# Side-chain chemistry at the interface of a minibinder and a Streptomyces XRE family regulator

The site considered here poses a problem of mixed chemistry. Its helices expose alanine, leucine and valine, which offer nonpolar surface to bury, but among them lie charged side chains, most of them acidic. A binder has to cover the nonpolar surface without leaving the nearby charges stranded. The target is an XRE family transcriptional regulator from Streptomyces, possibly a single domain of it, and the binder is an 88-residue miniprotein. All structures and outcomes here are computed, and none rests on a measurement.

Target sequence: MAANNNPTVTGRRLGAELRRLREDRGMTGTQVAAELLISQAKVSHMETGRRAVSPRDVRDLCVLYGVTDQHLVDHLTALARESSRQGWWHSYGDIPHSVYLDLEAVAASIRAYESMVVPGLLQTPAYAAAVIEETIPLVTVDQAAARLKVRLRRQYRIYDLARRLHLWVVLDESALRRVVGSREIMREQLEHLHALSTEPHITVEVLPHSTGAHPGLTGQFSILEFSDTREAVVYLERFTSGLCLAKTSDVQQYSVTHARLRALALAPEQSRHFITDAIKLYAS

Starting binder sequence: GDEDEEIEKLIKELRKLIPKLDSGDVIEKIKKLLEKVEDGDPADAYFYLRILRYRLDGLDFDDDEELRRIKRIIRIILAKIKFRREEH

Co-folded model of the target and the binder:
Amino acid sequence: MAANNNPTVTGRRLGAELRRLREDRGMTGTQVAAELLISQAKVSHMETGRRAVSPRDVRDLCVLYGVTDQHLVDHLTALARESSRQGWWHSYGDIPHSVYLDLEAVAASIRAYESMVVPGLLQTPAYAAAVIEETIPLVTVDQAAARLKVRLRRQYRIYDLARRLHLWVVLDESALRRVVGSREIMREQLEHLHALSTEPHITVEVLPHSTGAHPGLTGQFSILEFSDTREAVVYLERFTSGLCLAKTSDVQQYSVTHARLRALALAPEQSRHFITDAIKLYAS
Amino acid sequence: GDEDEEIEKLIKELRKLIPKLDSGDVIEKIKKLLEKVEDGDPADAYFYLRILRYRLDGLDFDDDEELRRIKRIIRIILAKIKFRREEH
Repeated sequence: MAANNNPTVTGRRLGAELRRLREDRGMTGTQVAAELLISQAKVSHMETGRRAVSPRDVRDLCVLYGVTDQHLVDHLTALARESSRQGWWHSYGDIPHSVYLDLEAVAASIRAYESMVVPGLLQTPAYAAAVIEETIPLVTVDQAAARLKVRLRRQYRIYDLARRLHLWVVLDESALRRVVGSREIMREQLEHLHALSTEPHITVEVLPHSTGAHPGLTGQFSILEFSDTREAVVYLERFTSGLCLAKTSDVQQYSVTHARLRALALAPEQSRHFITDAIKLYAS
Repeated sequence: GDEDEEIEKLIKELRKLIPKLDSGDVIEKIKKLLEKVEDGDPADAYFYLRILRYRLDGLDFDDDEELRRIKRIIRIILAKIKFRREEH
């Protein structure tokens, strides 16, 4: 029987054990943060499994907590190694949207195919509100406002001069034609998209309906790449979560698919012209 | 500054218009939403107003002068409020 090697489970087990050791020592999270010169949030996130705990972190904490049992230290170190080895996502499982946001925050680039909507990083506030309100079942005002806040604030990645995200989007013509919210919302969205498409770090290539069948017919995907490790993951979006694929064969398959889609799409300048023509359709 | 004072005036005008809305299930939902915007975290007000605007625009009451005025005021406030794109 295969053991459950879910890094979230392993990371949560490690976090729970570290919290128990802290409490046995009689220390608060604030005291630990002060002693290690780290934030209280970092301590809390380590203990809840929301932040990776390295073997060095385990060693430092065990010293602080007075753990002298080398067998226990070795056990905790093994849990940290297991959590790190498997990464912080599932190869074949759904992940919470919060995990995707952590991946996006450190990504160097994103290559995406968008079949039905303008990418979230390129959305206006009004368009984003419409997407959230219409695509999330039974959304409350509180939930919608919270999701809108996250969607708009995470866009800093395309405006930040120091850590600018590079974005290559193949955008299906359908995303330019389906009215989201209203004709006014669509026009403003497409004007925004056009303006952003002139930035050197944002490439938008329109896939026209005239190409017919294409390798992206199975739907939207995003390939996130990370500069330091040259690792990549694929993310397939759902309502409130998504499927994250980290296996080399899966990443390679989607990389080939994206390259084929780019070969079928209009060049960037032609794509901007196509968008300008689409804006004219909403003018009245 | 001057932008903050102008926004405060517009919020005050919104408060005057809420009691003038007709009774009804839809109108009561709008009133509750406006109260939530007033009572919520000021840093989040922009996002609540944006959702309120979208939901109000989905209502087809073109002959309700108070509703049209509320929609217009919300649009003006949203044009004046800035939000910061930041890490979450």

In the starting model, binder helix 3 lies across the target from A129 to L152. Binder helix 2 meets target V141 and D142, and the end of helix 4 reaches the region around target R153 and Y156. Each trial mutates the reference, meaning the best design so far, and is judged against it.

## Helix 4 and the middle of helix 3

Trial 1 makes R68K in binder helix 4. This mutation is expected to weaken the complex greatly. R68 has no persistent contact with the target, yet the lysine variant cannot be placed on the target with any certainty. The positive charge is conserved, and the contacts do not explain the result. The starting design remains the reference.

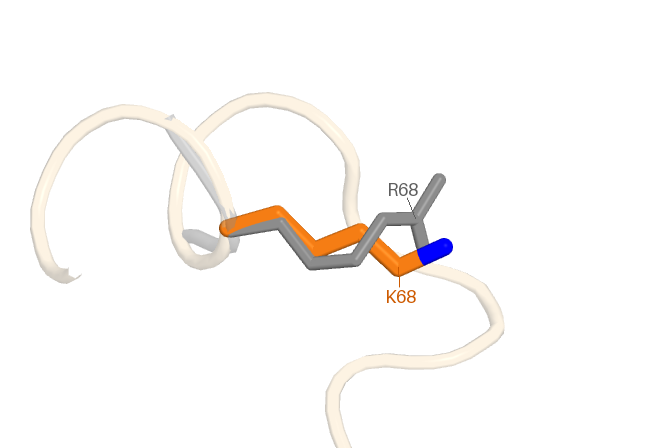
R68K laid onto the reference pose, with the old side chain in gray and the new in orange; target residues, blue in these close-ups, are too distant to be drawn here. In every panel, a dashed line is a polar contact in that particular model; only those that persist from model to model count as bonds in the text.

In trial 2, Y48E+I51V+E87Y is predicted to be highly unfavorable for binding. In the reference, binder Y48 covers target V141 and A145 and hydrogen-bonds to D142, while binder I51 sits among target A129, E133, A144, A145 and L148. Binder E87, in helix 4, pairs with target R163 and hydrogen-bonds to Y156. The variant has no reliable pose and is discarded. Replacing a ring with a carboxylate beside D142 is a plausible cause, but the smaller valine and the loss of charge at 87 may also contribute.

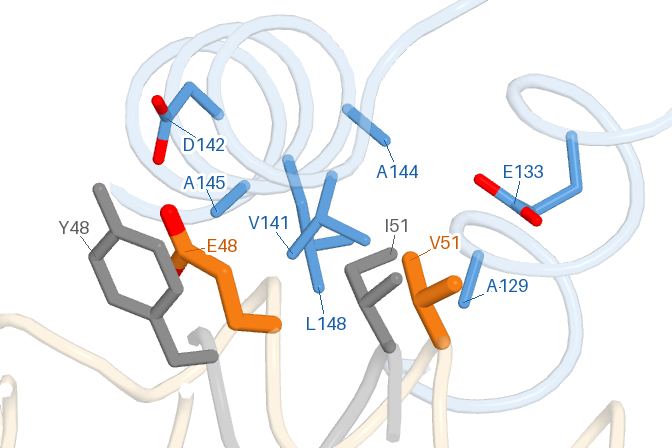
Y48E and I51V laid onto the reference pose, near target E133, V141, D142, A145 and L148.

Trial 3 builds L33P+D44A+F47M from the reference, giving a far weaker predicted binder whose position on the target is uncertain. In the reference, binder L33 touches target V141, binder D44 forms a salt bridge with target K149, and binder F47 spreads over target A145, L148, K149, L152 and R153. Proline could disrupt helix 2, alanine cannot form the salt bridge, and methionine lacks a broad, flat face. These effects cannot be separated, and none of the mutations is kept.

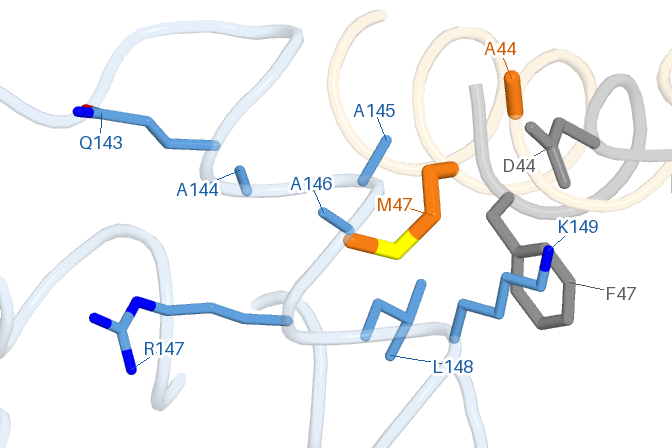
F47M and D44A laid onto the reference pose, beside target A145, L148 and K149.

## The acidic patch at target E133 and E134

Trial 4 introduces R55E in binder helix 3, which is expected to weaken the complex severely. R55 lies against target E133, forms a salt bridge with it and hydrogen-bonds to the backbone of target V139. With glutamate there, no dependable arrangement emerges. The likely reason is that an acid faces another acid where a hydrogen-bond donor used to be. The reference keeps R55.

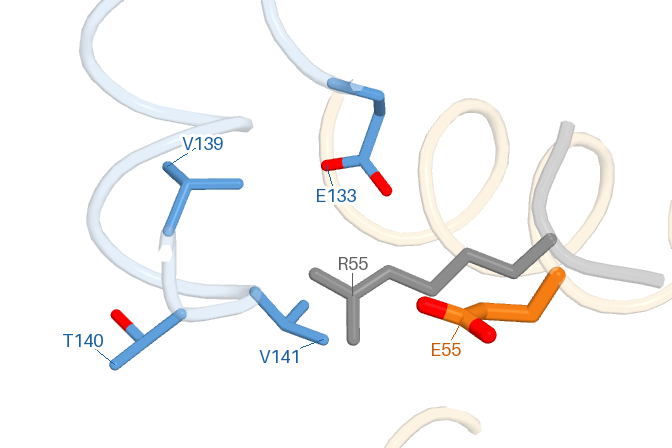
R55E laid onto the reference pose, facing target E133, V139, T140 and V141.

Y54L, in trial 5, is computed to be very unfavorable for binding. Binder Y54 rests on target A130 and E133 and hydrogen-bonds to E134, whereas the leucine variant yields no trustworthy pose and is dropped. Leucine retains nonpolar bulk but has neither ring nor hydroxyl, which suggests that hydrophobicity alone is insufficient here.

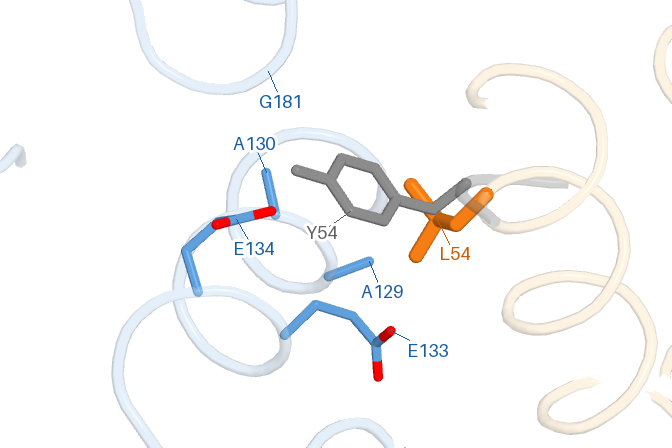
Y54L laid onto the reference pose, near target A130, E133 and E134.

The variant of trial 6, L33I+Y54L+R85M, is modelled as a much weaker binder than the reference. It alters the binder's contact with target V141 and again removes the ring at 54. It also replaces binder R85, which lies along target R153, Q155, Y156 and Y159 and hydrogen-bonds to Q155. Its placement is unresolved, and it is set aside. Since Y54L alone causes a large predicted loss, the result says little about the other two mutations.

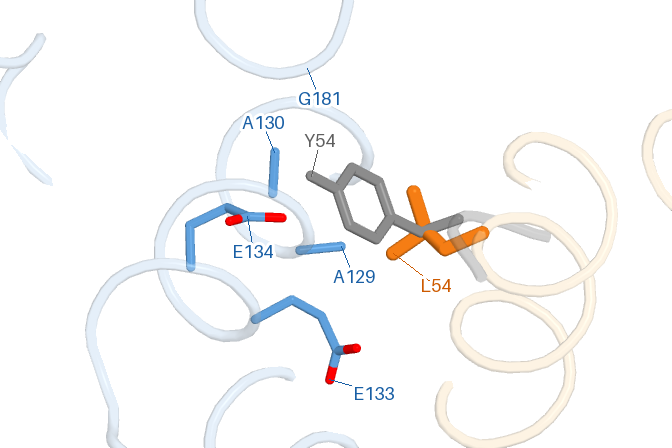
Y54L from the triple variant laid onto the reference pose, with target A130, E133, E134 and G181.

## Helix 2 and the aromatic face of helix 3

Trial 7 tests L33I alone, and it is expected to strengthen the complex. Isoleucine touches target V141 from binder helix 2, just as leucine does. With the partner unchanged, the gain may come from a closer fit of the β-branched side chain, although the contacts do not establish this. The variant becomes the reference, and I33 is carried forward.

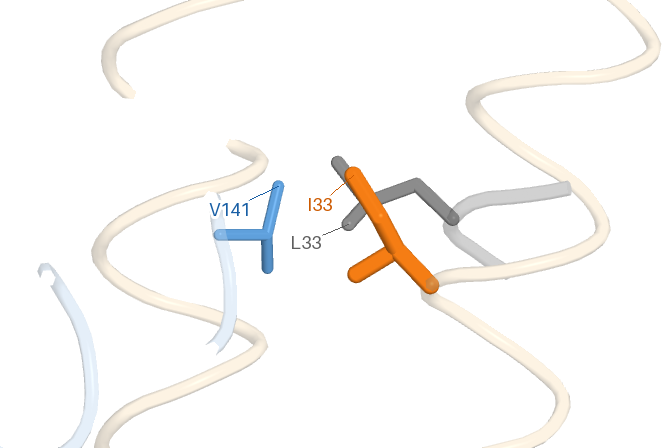
L33I beside target V141.

In trial 8, K36Y+F47Q+E87W is predicted to be strongly unfavorable for binding. Tyrosine cannot reproduce the salt bridge from binder K36 to target D142. Glutamine puts a polar amide where binder F47 covers target A145, L148, K149 and L152, and tryptophan replaces the carboxylate with which binder E87 hydrogen-bonds to target Y156. Any of these could account for the lack of a well-defined complex, and the reference is unchanged.

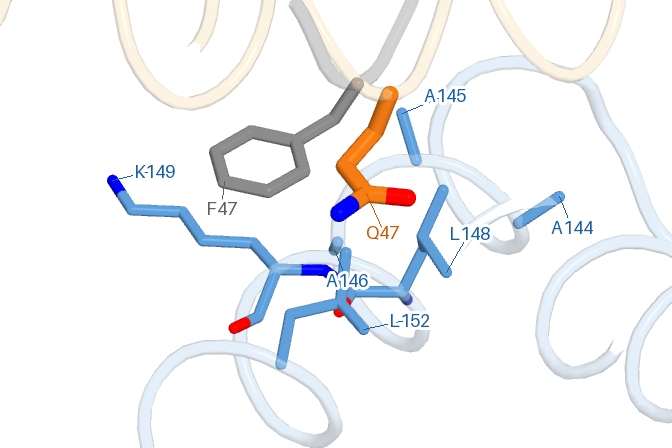
F47Q laid onto the reference pose, over target A145, L148, K149 and L152.

Trial 9 derives Y54R from the reference, and it is a far weaker predicted binder. Arginine could in principle pair with target E133 or E134, but the variant finds no convincing position and is not retained. Taken with Y54L, this suggests that the site suits tyrosine's combination of a rigid ring over target A130 and E133 and a hydroxyl for E134. Neither aliphatic bulk nor positive charge substitutes for it.

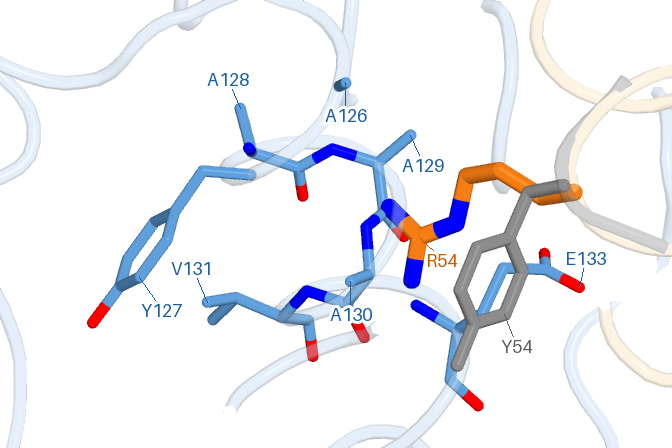
Y54R laid onto the reference pose, near target A126, A129, A130 and E133.

Trial 10 combines Y48F+E86W+E87F, which is expected to weaken the complex sharply. Phenylalanine keeps the ring that binder Y48 lays on target V141, D142 and A145, but loses the hydroxyl that bonds to D142. In helix 4, binder E86 makes a backbone hydrogen bond with target R153 and binder E87 bonds to target Y156; both become large aromatics. The variant has no credible pose and is discarded. The hydroxyl may matter, but this trial does not isolate it.

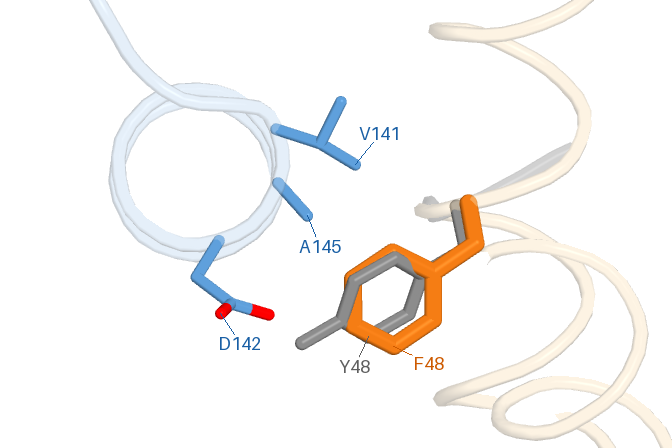
Y48F laid onto the reference pose, next to target V141, D142 and A145.

D44F+Y48I+R55Y, in trial 11, is computed to be markedly unfavorable for binding. It removes the salt bridges from binder D44 to target K149 and from binder R55 to target E133, together with the ring of binder Y48 and its hydrogen bond to target D142. No reliable complex is obtained, so the reference stands. The simultaneous loss of these polar links may be responsible, but no single mutation can be blamed.

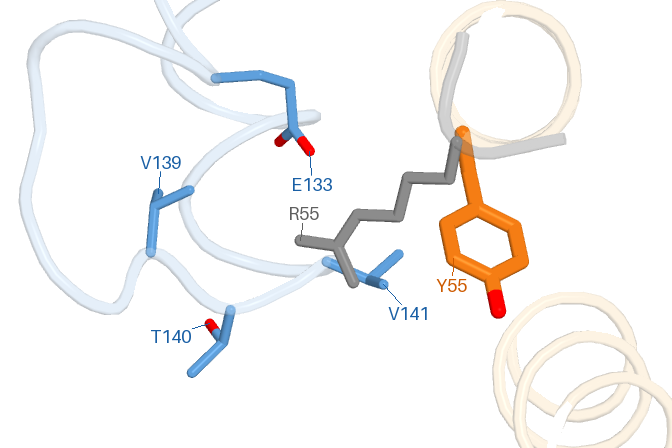
R55Y laid onto the reference pose, near target E133, V139 and V141.

## Helix 3 and the rim of the site

Trial 12 builds F47Y+R50V+G58K from the reference, and the result is the stronger predicted binder. All three mutations lie in binder helix 3. Y47 covers target A145, L148, K149 and L152 as phenylalanine does, and V50 preserves the contacts of arginine with target P125 and L148, a nonpolar surface well suited to valine. Where glycine has no lasting contact, K58 forms a salt bridge with target E134. Binder I51 meanwhile loses touch with target E133. The new ion pair is an attractive explanation, but the gain belongs to the whole set, which passes into the reference.

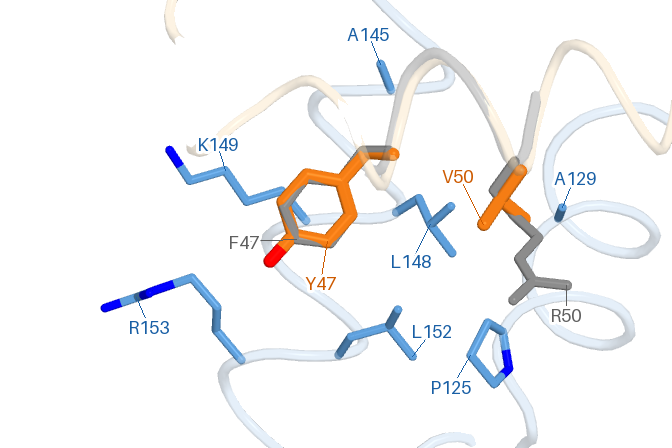
F47Y and R50V, with target P125, A145, L148, K149 and L152.

Trial 13 makes L14I+E35T+R55Y, which is expected to strengthen the complex. Binder positions 14 and 35, in helices 1 and 2, have no sustained target contact before or after. Y55 gives up arginine's salt bridge with target E133 and its contacts with target V139 and V141, but it still lies against E133 and hydrogen-bonds to it. A neutral donor can apparently serve here, at least in this background.

The surrounding interface also shifts. Binder K29 gains a hydrogen bond to the backbone of target V139, binder R53 reaches target A126, and binder D57 bonds to target S182. Binder Y48 no longer leans on target D142, and binder I51 draws away from target A129 and L148. All three mutations enter the reference, with their individual contributions unknown. R55Y also appears in trial 11, a reminder that the outcome of a combination is no verdict on each member.

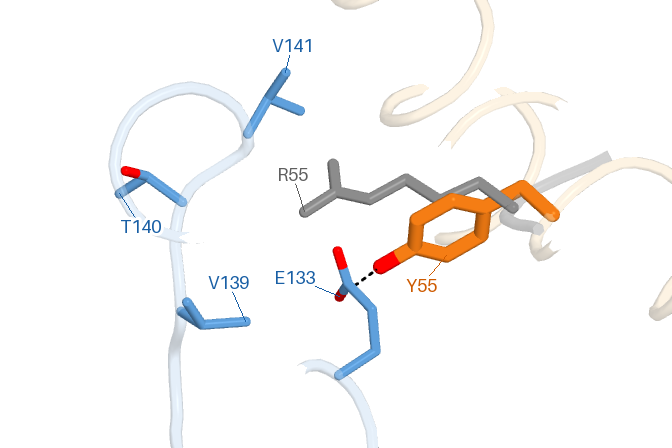
R55Y beside target E133, V139, T140 and V141.

In trial 14, K29N is predicted to be roughly neutral for binding. From binder helix 2, K29 hydrogen-bonds to the backbone of target V139, whereas the shorter asparagine rests against target V141. One peripheral contact seems to compensate for the other, and the reference retains K29.

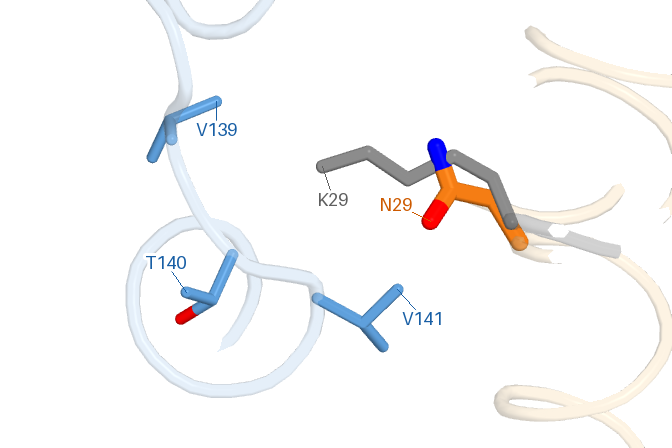
K29N near target V139, T140 and V141.

## The interface as a whole

The best design is that of trial 13, which carries L14I+L33I+E35T+F47Y+R50V+R55Y+G58K. Its predicted binding is far better than that of the starting design, and its interface is modelled with confidence.

Final binder sequence: GDEDEEIEKLIKEIRKLIPKLDSGDVIEKIKKILTKVEDGDPADAYYYLVILRYYLDKLDFDDDEELRRIKRIIRIILAKIKFRREEH

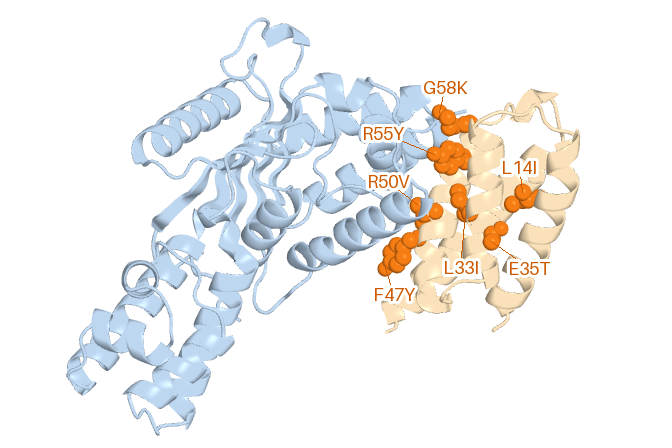
The final complex, with the target in pale blue, the binder in pale orange and the side chains that differ from the start as orange spheres.

The predictions favor an interface carried by binder helix 3. Its nonpolar side has an aromatic ring at 47 over target A145, L148 and L152, with aliphatic residues at 50 against target P125 and L148 and at 51 against target A144 and A145. From helix 2, isoleucine at 33 is preferred to leucine against target V141.

Toward the target's acids, the predictions favor hydrogen-bond donors and cations. Tyrosine at binder position 54, bonded to target E134, has the clearest support. Position 55 accommodates arginine or, in the final background, tyrosine against target E133. Binder Y48 and K36 engage target D142, and binder K58 pairs with target E134, although none is tested alone. At the edges, binder D44, R53 and R75 form salt bridges with target K149, E188 and E184, respectively, and binder D57 bonds to target S182. Position 29 accepts lysine or asparagine, and the end of helix 4 no longer figures among the contacts.

The predictions argue most directly against glutamate at 55, leucine or arginine at 54 and, for reasons unexplained, lysine at 68. More tentatively, since the evidence comes from combined mutations, they discourage proline at 33, loss of the ring at 47, and replacement of Y48, K36 or D44.